# Fitting a nanobody to a ribosomal subunit interface protein

The nanobody covered a stretch of β-sheet on the ribosomal subunit interface protein from Bacteriovoracales, along with nearby loops and one side of a helix. Valine, tryptophan and isoleucines made a hydrophobic patch there, bordered by charged and polar groups. All structures and binding effects described here were computed, not measured.

Target sequence: MKCTITFRNLDHTEALDNKIKTKSEKLTKFLGPEATIKWVCWVEKKKQYAEAIVAHKSNSFIAKAESEDLYKTMDIVLDKISGQIEHAR

Starting nanobody: EVQLVESGGGLVQPGGSLRLSCAASGGLSSIYAIGWFRQAPGKEREFVAAISIKTGISAYADSVKGRFTISADNSKNTAYLQMNSLKPEDTAVYYCAKQDGDGGRDWGQGTLVTVSS

In silico complex, binder last:
């Protein structure tokens, strides 16, 4: 799965980048390796936000979330996208 | 309720450019994302591009990257697909679609793009 990440007002570290890519791989079981995911992450008023667009041949899926923890926020986004994928089947 | 109307399709020569519009009658601010899809005769509908209305994050199919640009203008309640360097393979009916926050999707009626000498 091709994964790109943009941080708008967060430090971009290799460790954070690798963690995000690892979390994104949960979608591979639904879409296979040819799908792409593009993340945007930012902080606003003490909340950690993330939004992702997933693209695969005939479909696209998008979700956003926020919480106090970026990794939790990303898990919420991935759960929403997984639900959208299952409804589109 | 937001309704989508596509326009801007037509006949264009290879290498030419065309700009598609997707007007949202209820306004763009209530829409989560706008996407463009296309369907050639006898083919399945395929994803072309999408944009998040809030963040401006955009994604493209590999076949159109570098040639097509998706954008949105909230003041005109319209999303656009700028298509450059058009090829005969781009010939299709182009549909815009909106996505709700729960993954629901509503489609426009489509606009025909023909790329031919």
């Amino acid at each position: 799965m091709k994964c790109t990440i943009t941080f708008r007002n967060l430090d971009h570290t290799e460790a954070l980048d690798n963690k995000i890519k690892t979390k994104s791989e949960k979608l591979t079981k639904f879409l296979g390796p040819e799908a792409t995911i593009k993340w945007v992450c930012w902080v606003e008023k003490k909340k950690q936000y993330a939004e992702a667009i997933v693209a695969h041949k005939s479909n696209s899926f998008i979700a956003k979330a926020e919480s106090e923890d970026l990794y939790k926020t990303m898990d919420i986004v991935l759960d929403k996208i997984s639900g959208q994928i299952e409804h589109a089947r | 309720e937001v309704q989508l109307v596509e326009s801007g399709g037509g006949l264009v020569q290879p290498g030419g450019s065309l700009r598609l519009s997707c007007a949202a009658s209820g306004g763009l601010s209530s829409i989560y994302a706008i996407g463009w899809f296309r369907q050639a005769p006898g083919k399945e509908r395929e994803f072309v591009a999408a944009i998040s209305i809030k963040t401006g994050i955009s994604a493209y199919a590999d076949s159109v990257k570098g040639r097509f640009t998706i954008s949105a203008d909230n003041s005109k309640n319209t999303a656009y697909l700028q298509m450059n360097s058009l090829k005969p393979e781009d010939t299709a009916v182009y549909y815009c679609a909106k996505q709700d926050g729960d993954g629901g999707r509503d489609w426009g009626q489509g606009t025909l793009v023909t790329v031919s000498s």

Numbering runs sequentially along each chain rather than by an antibody scheme. Each design was made from the baseline, the best binder up to that point. Target residues are labelled as such, and all others belong to the binder.

## 1. Asp102Arg + Arg105Lys

In CDR3, Asp102 grazed target Gln84, and Arg105 hydrogen-bonded to the backbone of target Ser60. Predicted binding was much stronger, and this design became the baseline. Lys105 kept the bond, while Arg102 only brushed target Gln84 and His87. Gln99 gained a hydrogen bond to target Ser60, the Gly101 backbone gained one to target Gln84, and Thr55 met target Lys64. The loop may have settled better, though neither edit can be credited alone.

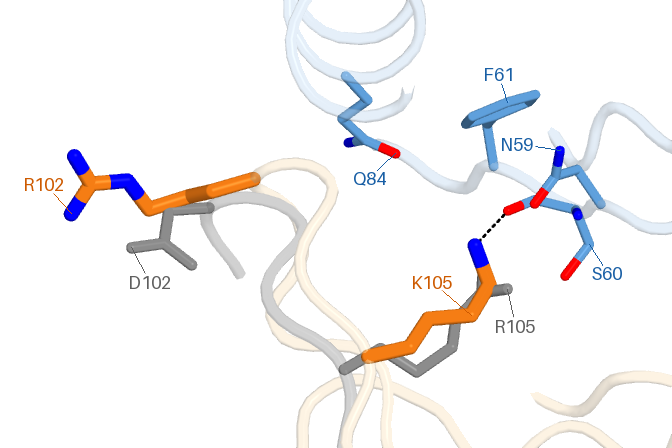
Asp102Arg + Arg105Lys near target Asn59, Ser60 and Gln84, with old side chains gray, new ones orange and target residues blue. In every panel, a dashed line is a polar contact in that particular model; the discussion ignores those that don't recur across predictions.

## 2. Tyr32Phe + Ser58Thr

Tyr32 in CDR1 lay against target Ile62 and Ala63 and hydrogen-bonded to the backbone of target Lys64. In CDR2, the Ser58 backbone bonded to target Lys38. The pair was predicted to be harmless but no improvement, so the baseline stayed. Phe32 lost the hydrogen bond but added packing against target Glu51 and Lys64, perhaps in compensation. Thr58 retained the backbone bond.

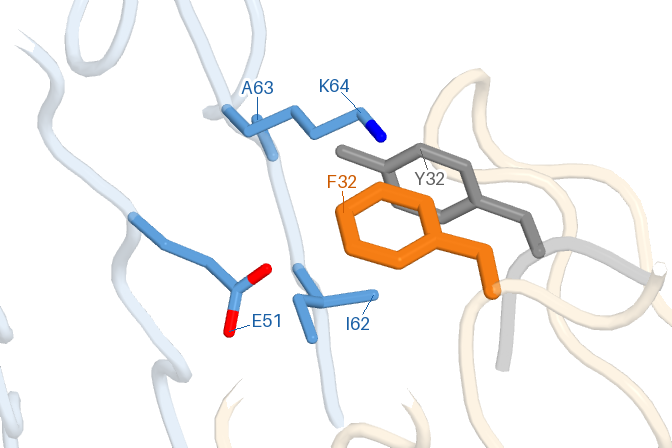
Tyr32Phe with target Glu51, Ile62, Ala63 and Lys64.

## 3. Tyr32Trp + Arg102Asn

Tyr32 sat along the target's Ile62–Lys64 strand, and Arg102 skimmed its helix. The predicted effect was neutral, and neither edit was kept. Trp32 covered the same strand without the hydrogen bond, and Asn102 brushed target Gln84. This suggested that a positive charge at 102 was dispensable.

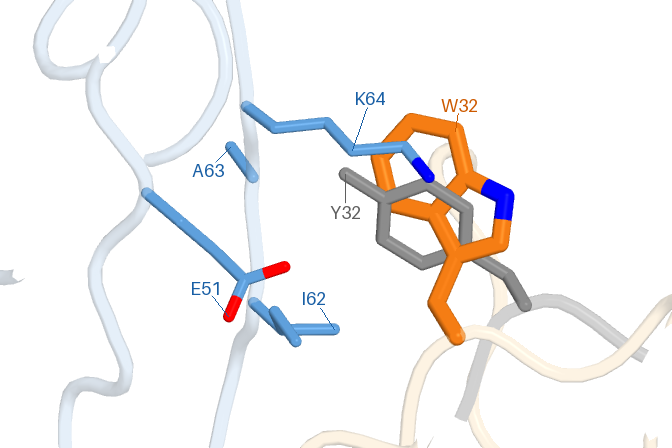
Tyr32Trp beside target Glu51, Ile62, Ala63 and Lys64.

## 4. Tyr32Trp + Gln99Ile

While Tyr32 rested on target Ile62 and Ala63, Gln99 in CDR3 hydrogen-bonded to both backbone and side chain of target Ser60. This design was far inferior by the score and was dropped. Trp32 still packed and bonded to target Glu51, but Ile99 merely leaned on target Ile62. Since tryptophan had just been tolerated, losing glutamine's hydrogen bonds was the likelier cause.

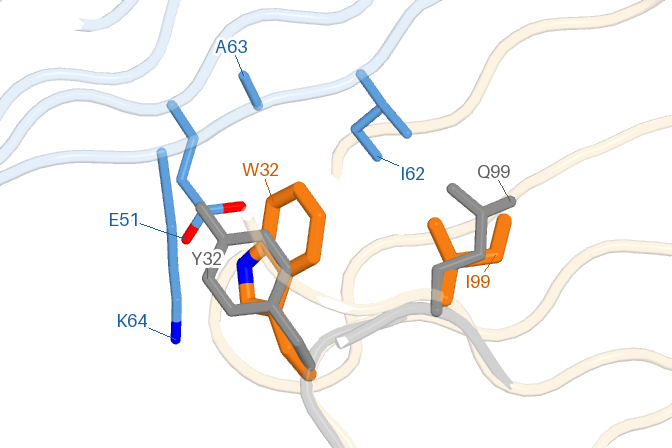
Tyr32Trp + Gln99Ile near target Glu51, Ile62 and Lys64, with the old binder superposed on the new pose.

## 5. Thr55Trp + Gln99Ala

Thr55 in CDR2 nestled among target Trp42, Glu51 and Lys64, hydrogen-bonding to the glutamate, and Gln99 held target Ser60. The edits were predicted to be very harmful and were discarded. No reliable pose emerged. Tryptophan may have crowded a small site, and alanine has no side-chain group for hydrogen bonding.

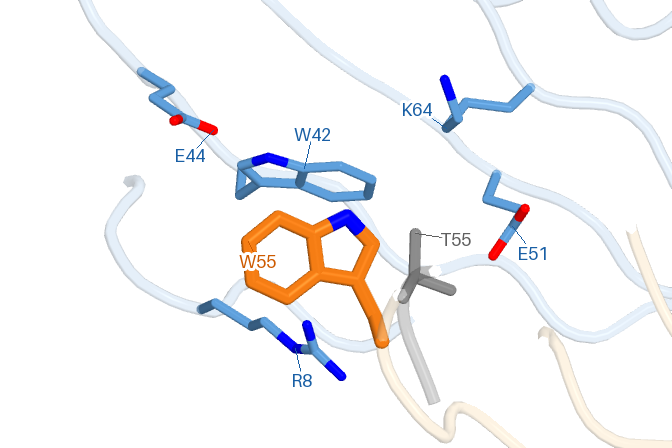
Thr55Trp laid onto the baseline's pose, near target Trp42, Glu51 and Lys64.

## 6. Ser52Asp + Ile57Arg

In CDR2, Ser52 hydrogen-bonded to target Glu51, and Ile57 packed against target Arg8, Val40, Trp42 and Glu51. Predicted binding was much weaker, so the baseline stood. The binder could not be placed confidently. Charge repulsion was plausible, with aspartate facing target Glu51 and arginine approaching target Arg8.

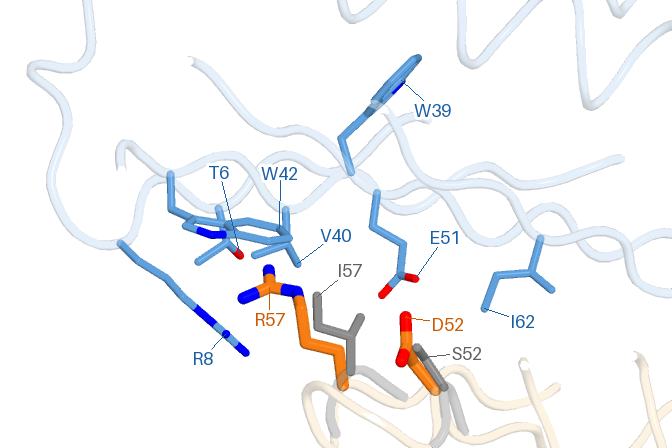
Ser52Asp + Ile57Arg laid onto the baseline's pose, near target Arg8, Val40, Trp42 and Glu51.

## 7. Gly101Glu + Arg102Ser

The Gly101 backbone bonded to target Gln84, and Arg102 lightly touched target Gln84 and His87. The predicted effect was negative, and the design was set aside. Both contacts survived, but Gln99 lost its bond to the side chain of target Ser60 and gained one to the backbone of target Ile62. A small CDR3 shift may have been responsible.

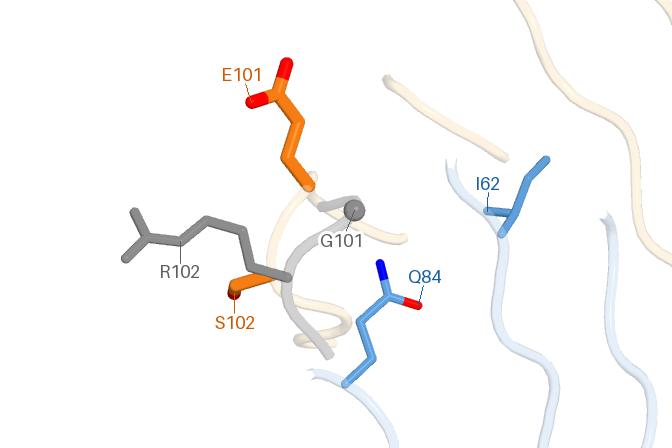
Gly101Glu + Arg102Ser with target Ile62 and Gln84.

## 8. Tyr32Val + Ile57Arg

Tyr32 covered target Ile62 and Ala63, and Ile57 occupied the patch around target Val40 and Trp42. The design was rejected as far inferior by the score. Val32 reached only target Ile62, while Arg57 kept target Val40 but sat near the like charge of target Arg8. The salt bridge from Asp62 to target Lys2 also disappeared. Reduced packing and repulsion probably both contributed.

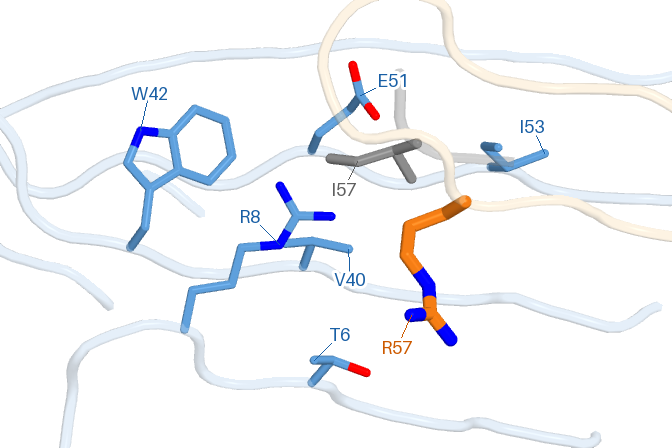
Ile57Arg among target Arg8, Val40, Trp42 and Glu51.

## 9. Ser52Asn + Gly56Arg + Gly104Asn

Ser52 bonded to target Glu51, whereas Gly56 in CDR2 and Gly104 in CDR3 had no lasting contact with the target. The trio was predicted to be helpful and became the new baseline. Asn52 both bonded to and packed against target Glu51, and Asn104 hydrogen-bonded to target His87. Arg56 found no steady partner, and Tyr32 lost its bond to target Lys64. The two amides plausibly supplied the gain by reaching further, although no edit was tested alone.

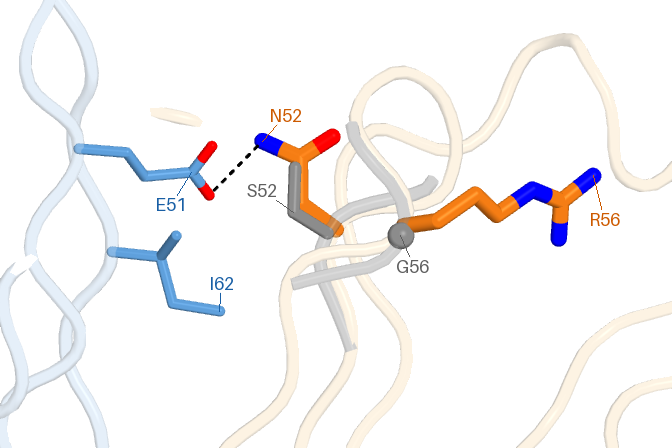
Ser52Asn + Gly56Arg with target Glu51 and Ile62.

## 10. Thr55Asn + Asn104Tyr

Thr55 packed against target Glu51 and Lys64, bonding to the former, and Asn104 held target His87. Predicted binding was weaker, and the baseline remained. Asn55 kept the hydrogen bond without the packing, and Tyr104 switched to target Ser60. Asn52 and Ile57 also lost some packing, so a looser CDR2 may have outweighed new contacts made by Tyr32.

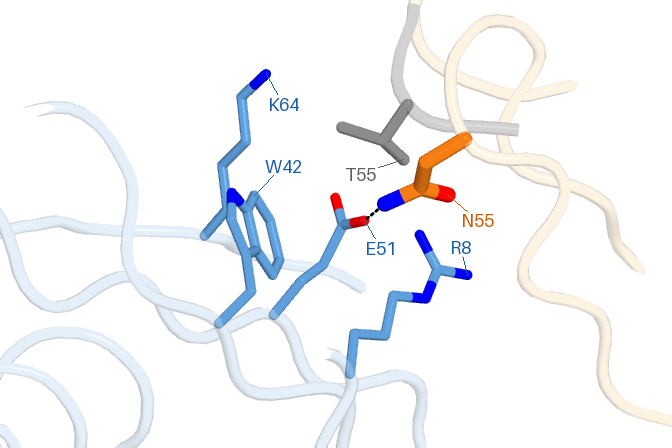
Thr55Asn amid target Arg8, Trp42, Glu51 and Lys64.

## 11. Ile57Glu + Ser58Gly

Ile57 lay on the hydrophobic patch, next to the bond from the Ser58 backbone to target Lys38. The predicted effect was strongly negative, and the edits were dropped. With no trustworthy pose, the cause remained uncertain. Burying a carboxylate against target Val40 and Trp42 would be costly, and glycine may have loosened the strand.

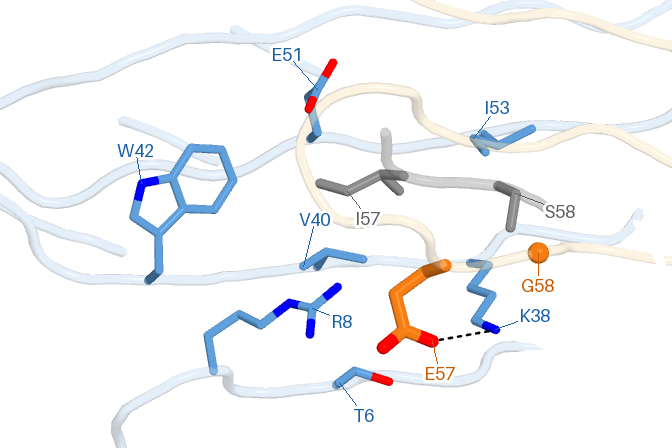
Ile57Glu + Ser58Gly near target Lys38, Val40, Trp42 and Glu51.

## 12. Ile57Gln + Gly103Thr + Lys105Arg

Ile57 covered target Val40 and Trp42, Gly103 in CDR3 grazed the target helix, and Lys105 bonded to target Asn59 and Ser60. This combination was predicted to be very harmful and was not kept. Its placement was uncertain. Even an uncharged polar residue may suit the patch poorly, but the CDR3 edits could share the blame.

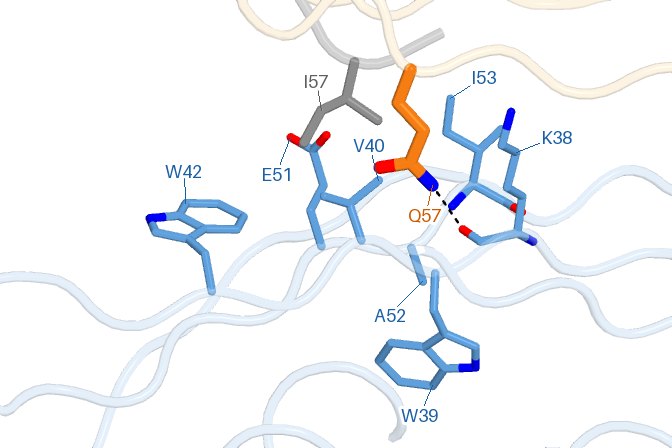
Ile57Gln with target Val40, Trp42, Glu51 and Ile53.

## 13. Tyr32Arg + Asn52Leu + Gly101Asp

Tyr32 engaged target Ile62, Asn52 bonded to target Glu51, and the Gly101 backbone bonded to target Gln84. Predicted binding was essentially unchanged, as was the baseline. Arg32 lay against target Ile62 and Lys64, and Leu52 against target Glu51, Ile53 and Ile62. Asp101 kept the backbone bond and formed a salt bridge with target Lys80. These gains may have offset the hydrogen bonds to target Glu51 lost at positions 52 and 55.

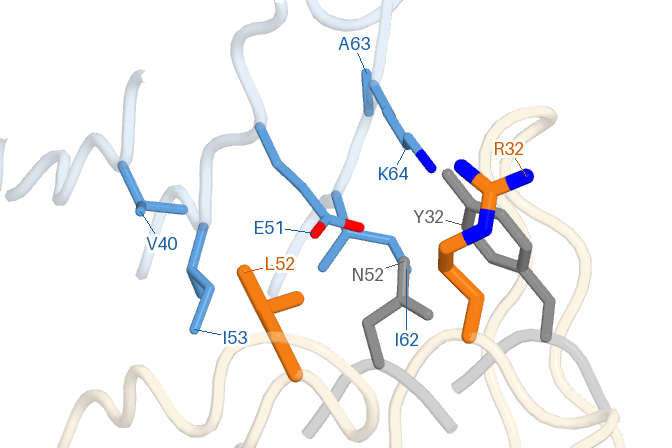
Tyr32Arg + Asn52Leu beside target Glu51, Ile53, Ile62 and Lys64.

## 14. Thr55Arg + Ser58Thr

Thr55 bonded to target Glu51, and the Ser58 backbone to target Lys38. Far inferior by the score, the design was discarded. Thr58 preserved its bond, but Arg55 left target Glu51 for target Trp42 and a salt bridge with target Glu44. Ile57 lost target Trp42, and Asn104 lost target His87. Because Ser58Thr was tolerated in design 2, the bulky arginine was the likelier culprit.

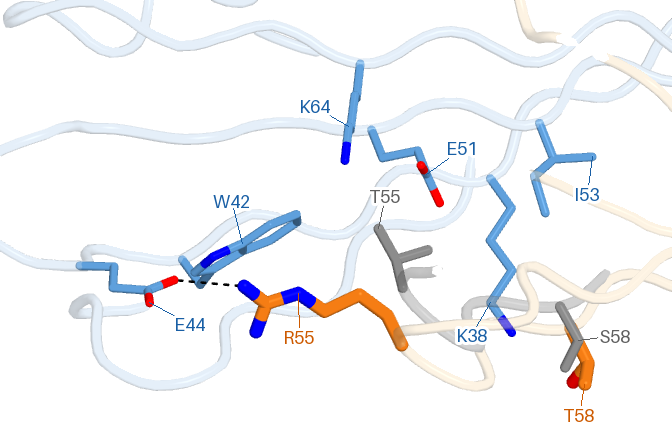
Thr55Arg + Ser58Thr with target Lys38, Trp42, Glu44 and Glu51.

## 15. Tyr32Trp + Ala33Pro + Gly101Thr

Tyr32 rested on target Ile62, which its neighbour Ala33 just reached, and Gly101 bonded to target Gln84. Predicted binding was much weaker, and the baseline held. Pro33 packed against target Ile62, but Trp32 lost steady contact, Thr101 lost the backbone bond, and Gln99 traded target Ser60 for target Gln84. Proline may have distorted CDR1, or the branched threonine CDR3.

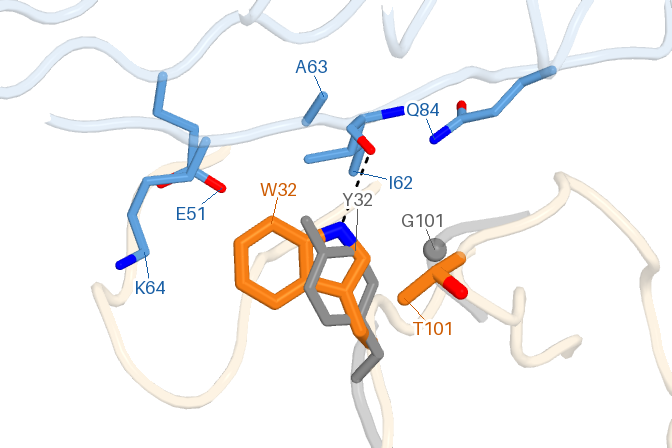
Tyr32Trp + Gly101Thr near target Ile62, Lys64 and Gln84.

## 16. Thr55Val + Ser58Met + Ala59Gly

Along CDR2, Thr55 bonded to target Glu51, Ser58 bonded to target Lys38, and Ala59 packed against target Lys38 and Ile53. The predicted effect was strongly negative, so nothing carried forward. There was no dependable pose to inspect. Valine lacks threonine's hydroxyl and glycine lacks alanine's methyl, so either loss could have mattered.

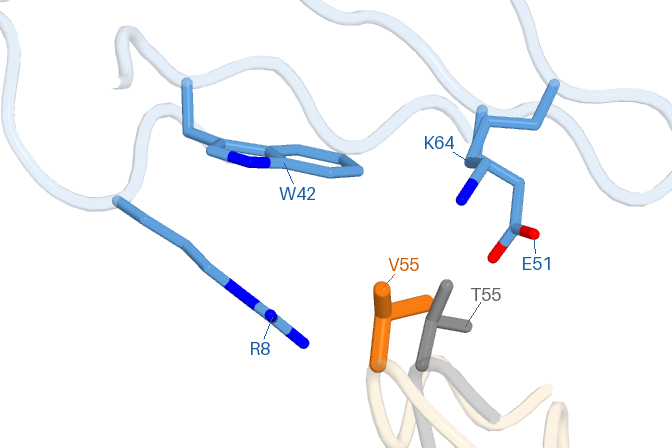
Thr55Val among target Arg8, Trp42, Glu51 and Lys64.

## 17. Ser58Pro + Gly101Leu

Both old residues hydrogen-bonded through their backbones, Ser58 to target Lys38 and Gly101 to target Gln84. The pair was predicted to be very harmful and was rejected. The binding geometry was unresolved, but proline's rigidity or leucine's bulk may have disturbed those bonds.

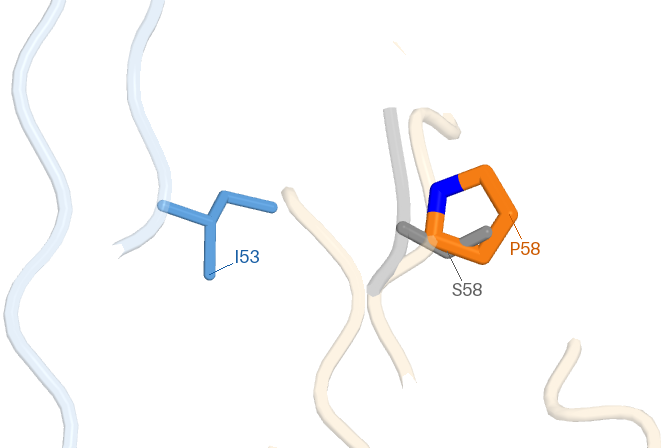
Ser58Pro laid onto the baseline's pose, beside target Ile53.

## 18. Ile57Leu + Gln99Leu + Asn104Ser

Ile57 filled the hydrophobic patch, Gln99 held target Ser60, and Asn104 held target His87. Predicted binding was far weaker, and the design was dropped. No convincing pose was found. Leu99 could not reproduce glutamine's side-chain hydrogen bonds, so the conservative Ile57Leu was not necessarily at fault.

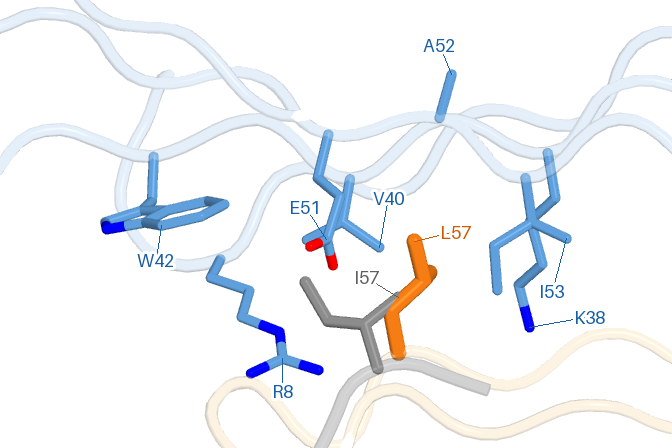
Ile57Leu with target Arg8, Val40, Trp42 and Glu51.

## 19. Asn52Gly + Arg102Tyr

Asn52 bonded to and packed against target Glu51, while Arg102 skimmed target Gln84 and His87. The design was inferior by the score and was not adopted. Gly52 only brushed target Ile53 and Ile62, and Tyr102 stayed peripheral. Thr55, Ile57 and Ala59 each lost some packing, suggesting that a side chain at 52 helped seat CDR2.

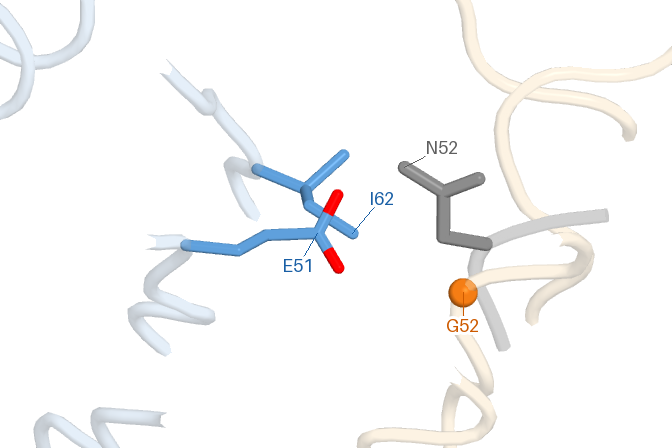
Asn52Gly near target Glu51 and Ile62.

## What the target asks of a binder

Design 9 was the best overall, carrying Ser52Asn + Gly56Arg + Asp102Arg + Gly104Asn + Arg105Lys. Its predicted binding was much stronger than the starting nanobody's, and its interface was modelled with confidence.

Final nanobody: EVQLVESGGGLVQPGGSLRLSCAASGGLSSIYAIGWFRQAPGKEREFVAAINIKTRISAYADSVKGRFTISADNSKNTAYLQMNSLKPEDTAVYYCAKQDGRGNKDWGQGTLVTVSS

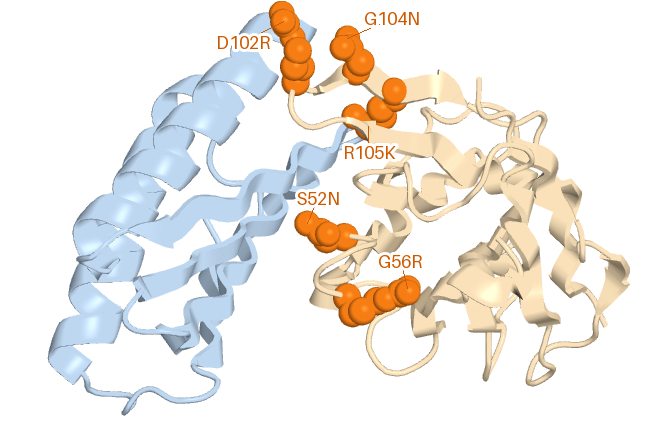
The final complex, with the target pale blue, the binder pale orange and side chains that differ from the start as orange spheres.

The predictions favored a CDR2 seated closely on the sheet: hydrophobic Ile57 over target Val40 and Trp42, small, hydroxyl-bearing Thr55 at target Glu51, and asparagine or possibly leucine at 52. In CDR3 they favored hydrogen bonds from Gln99 and Lys105 to target Ser60, from the Gly101 backbone to target Gln84, and from Asn104 to target His87. Framework Phe37 and Phe47, never edited, covered the region around the target's Lys57–Ser58 loop. Positions 32 and 102 were more forgiving, with several large side chains tolerated at 32.

The predictions disfavored charged or polar residues at 57, bulk at 55, nonpolar replacements for Gln99, and proline or glycine at 58. All of these came with other edits, so they are best read as patterns, the clearest being that every design replacing Thr55, Ile57 or Gln99 was predicted to bind more weakly.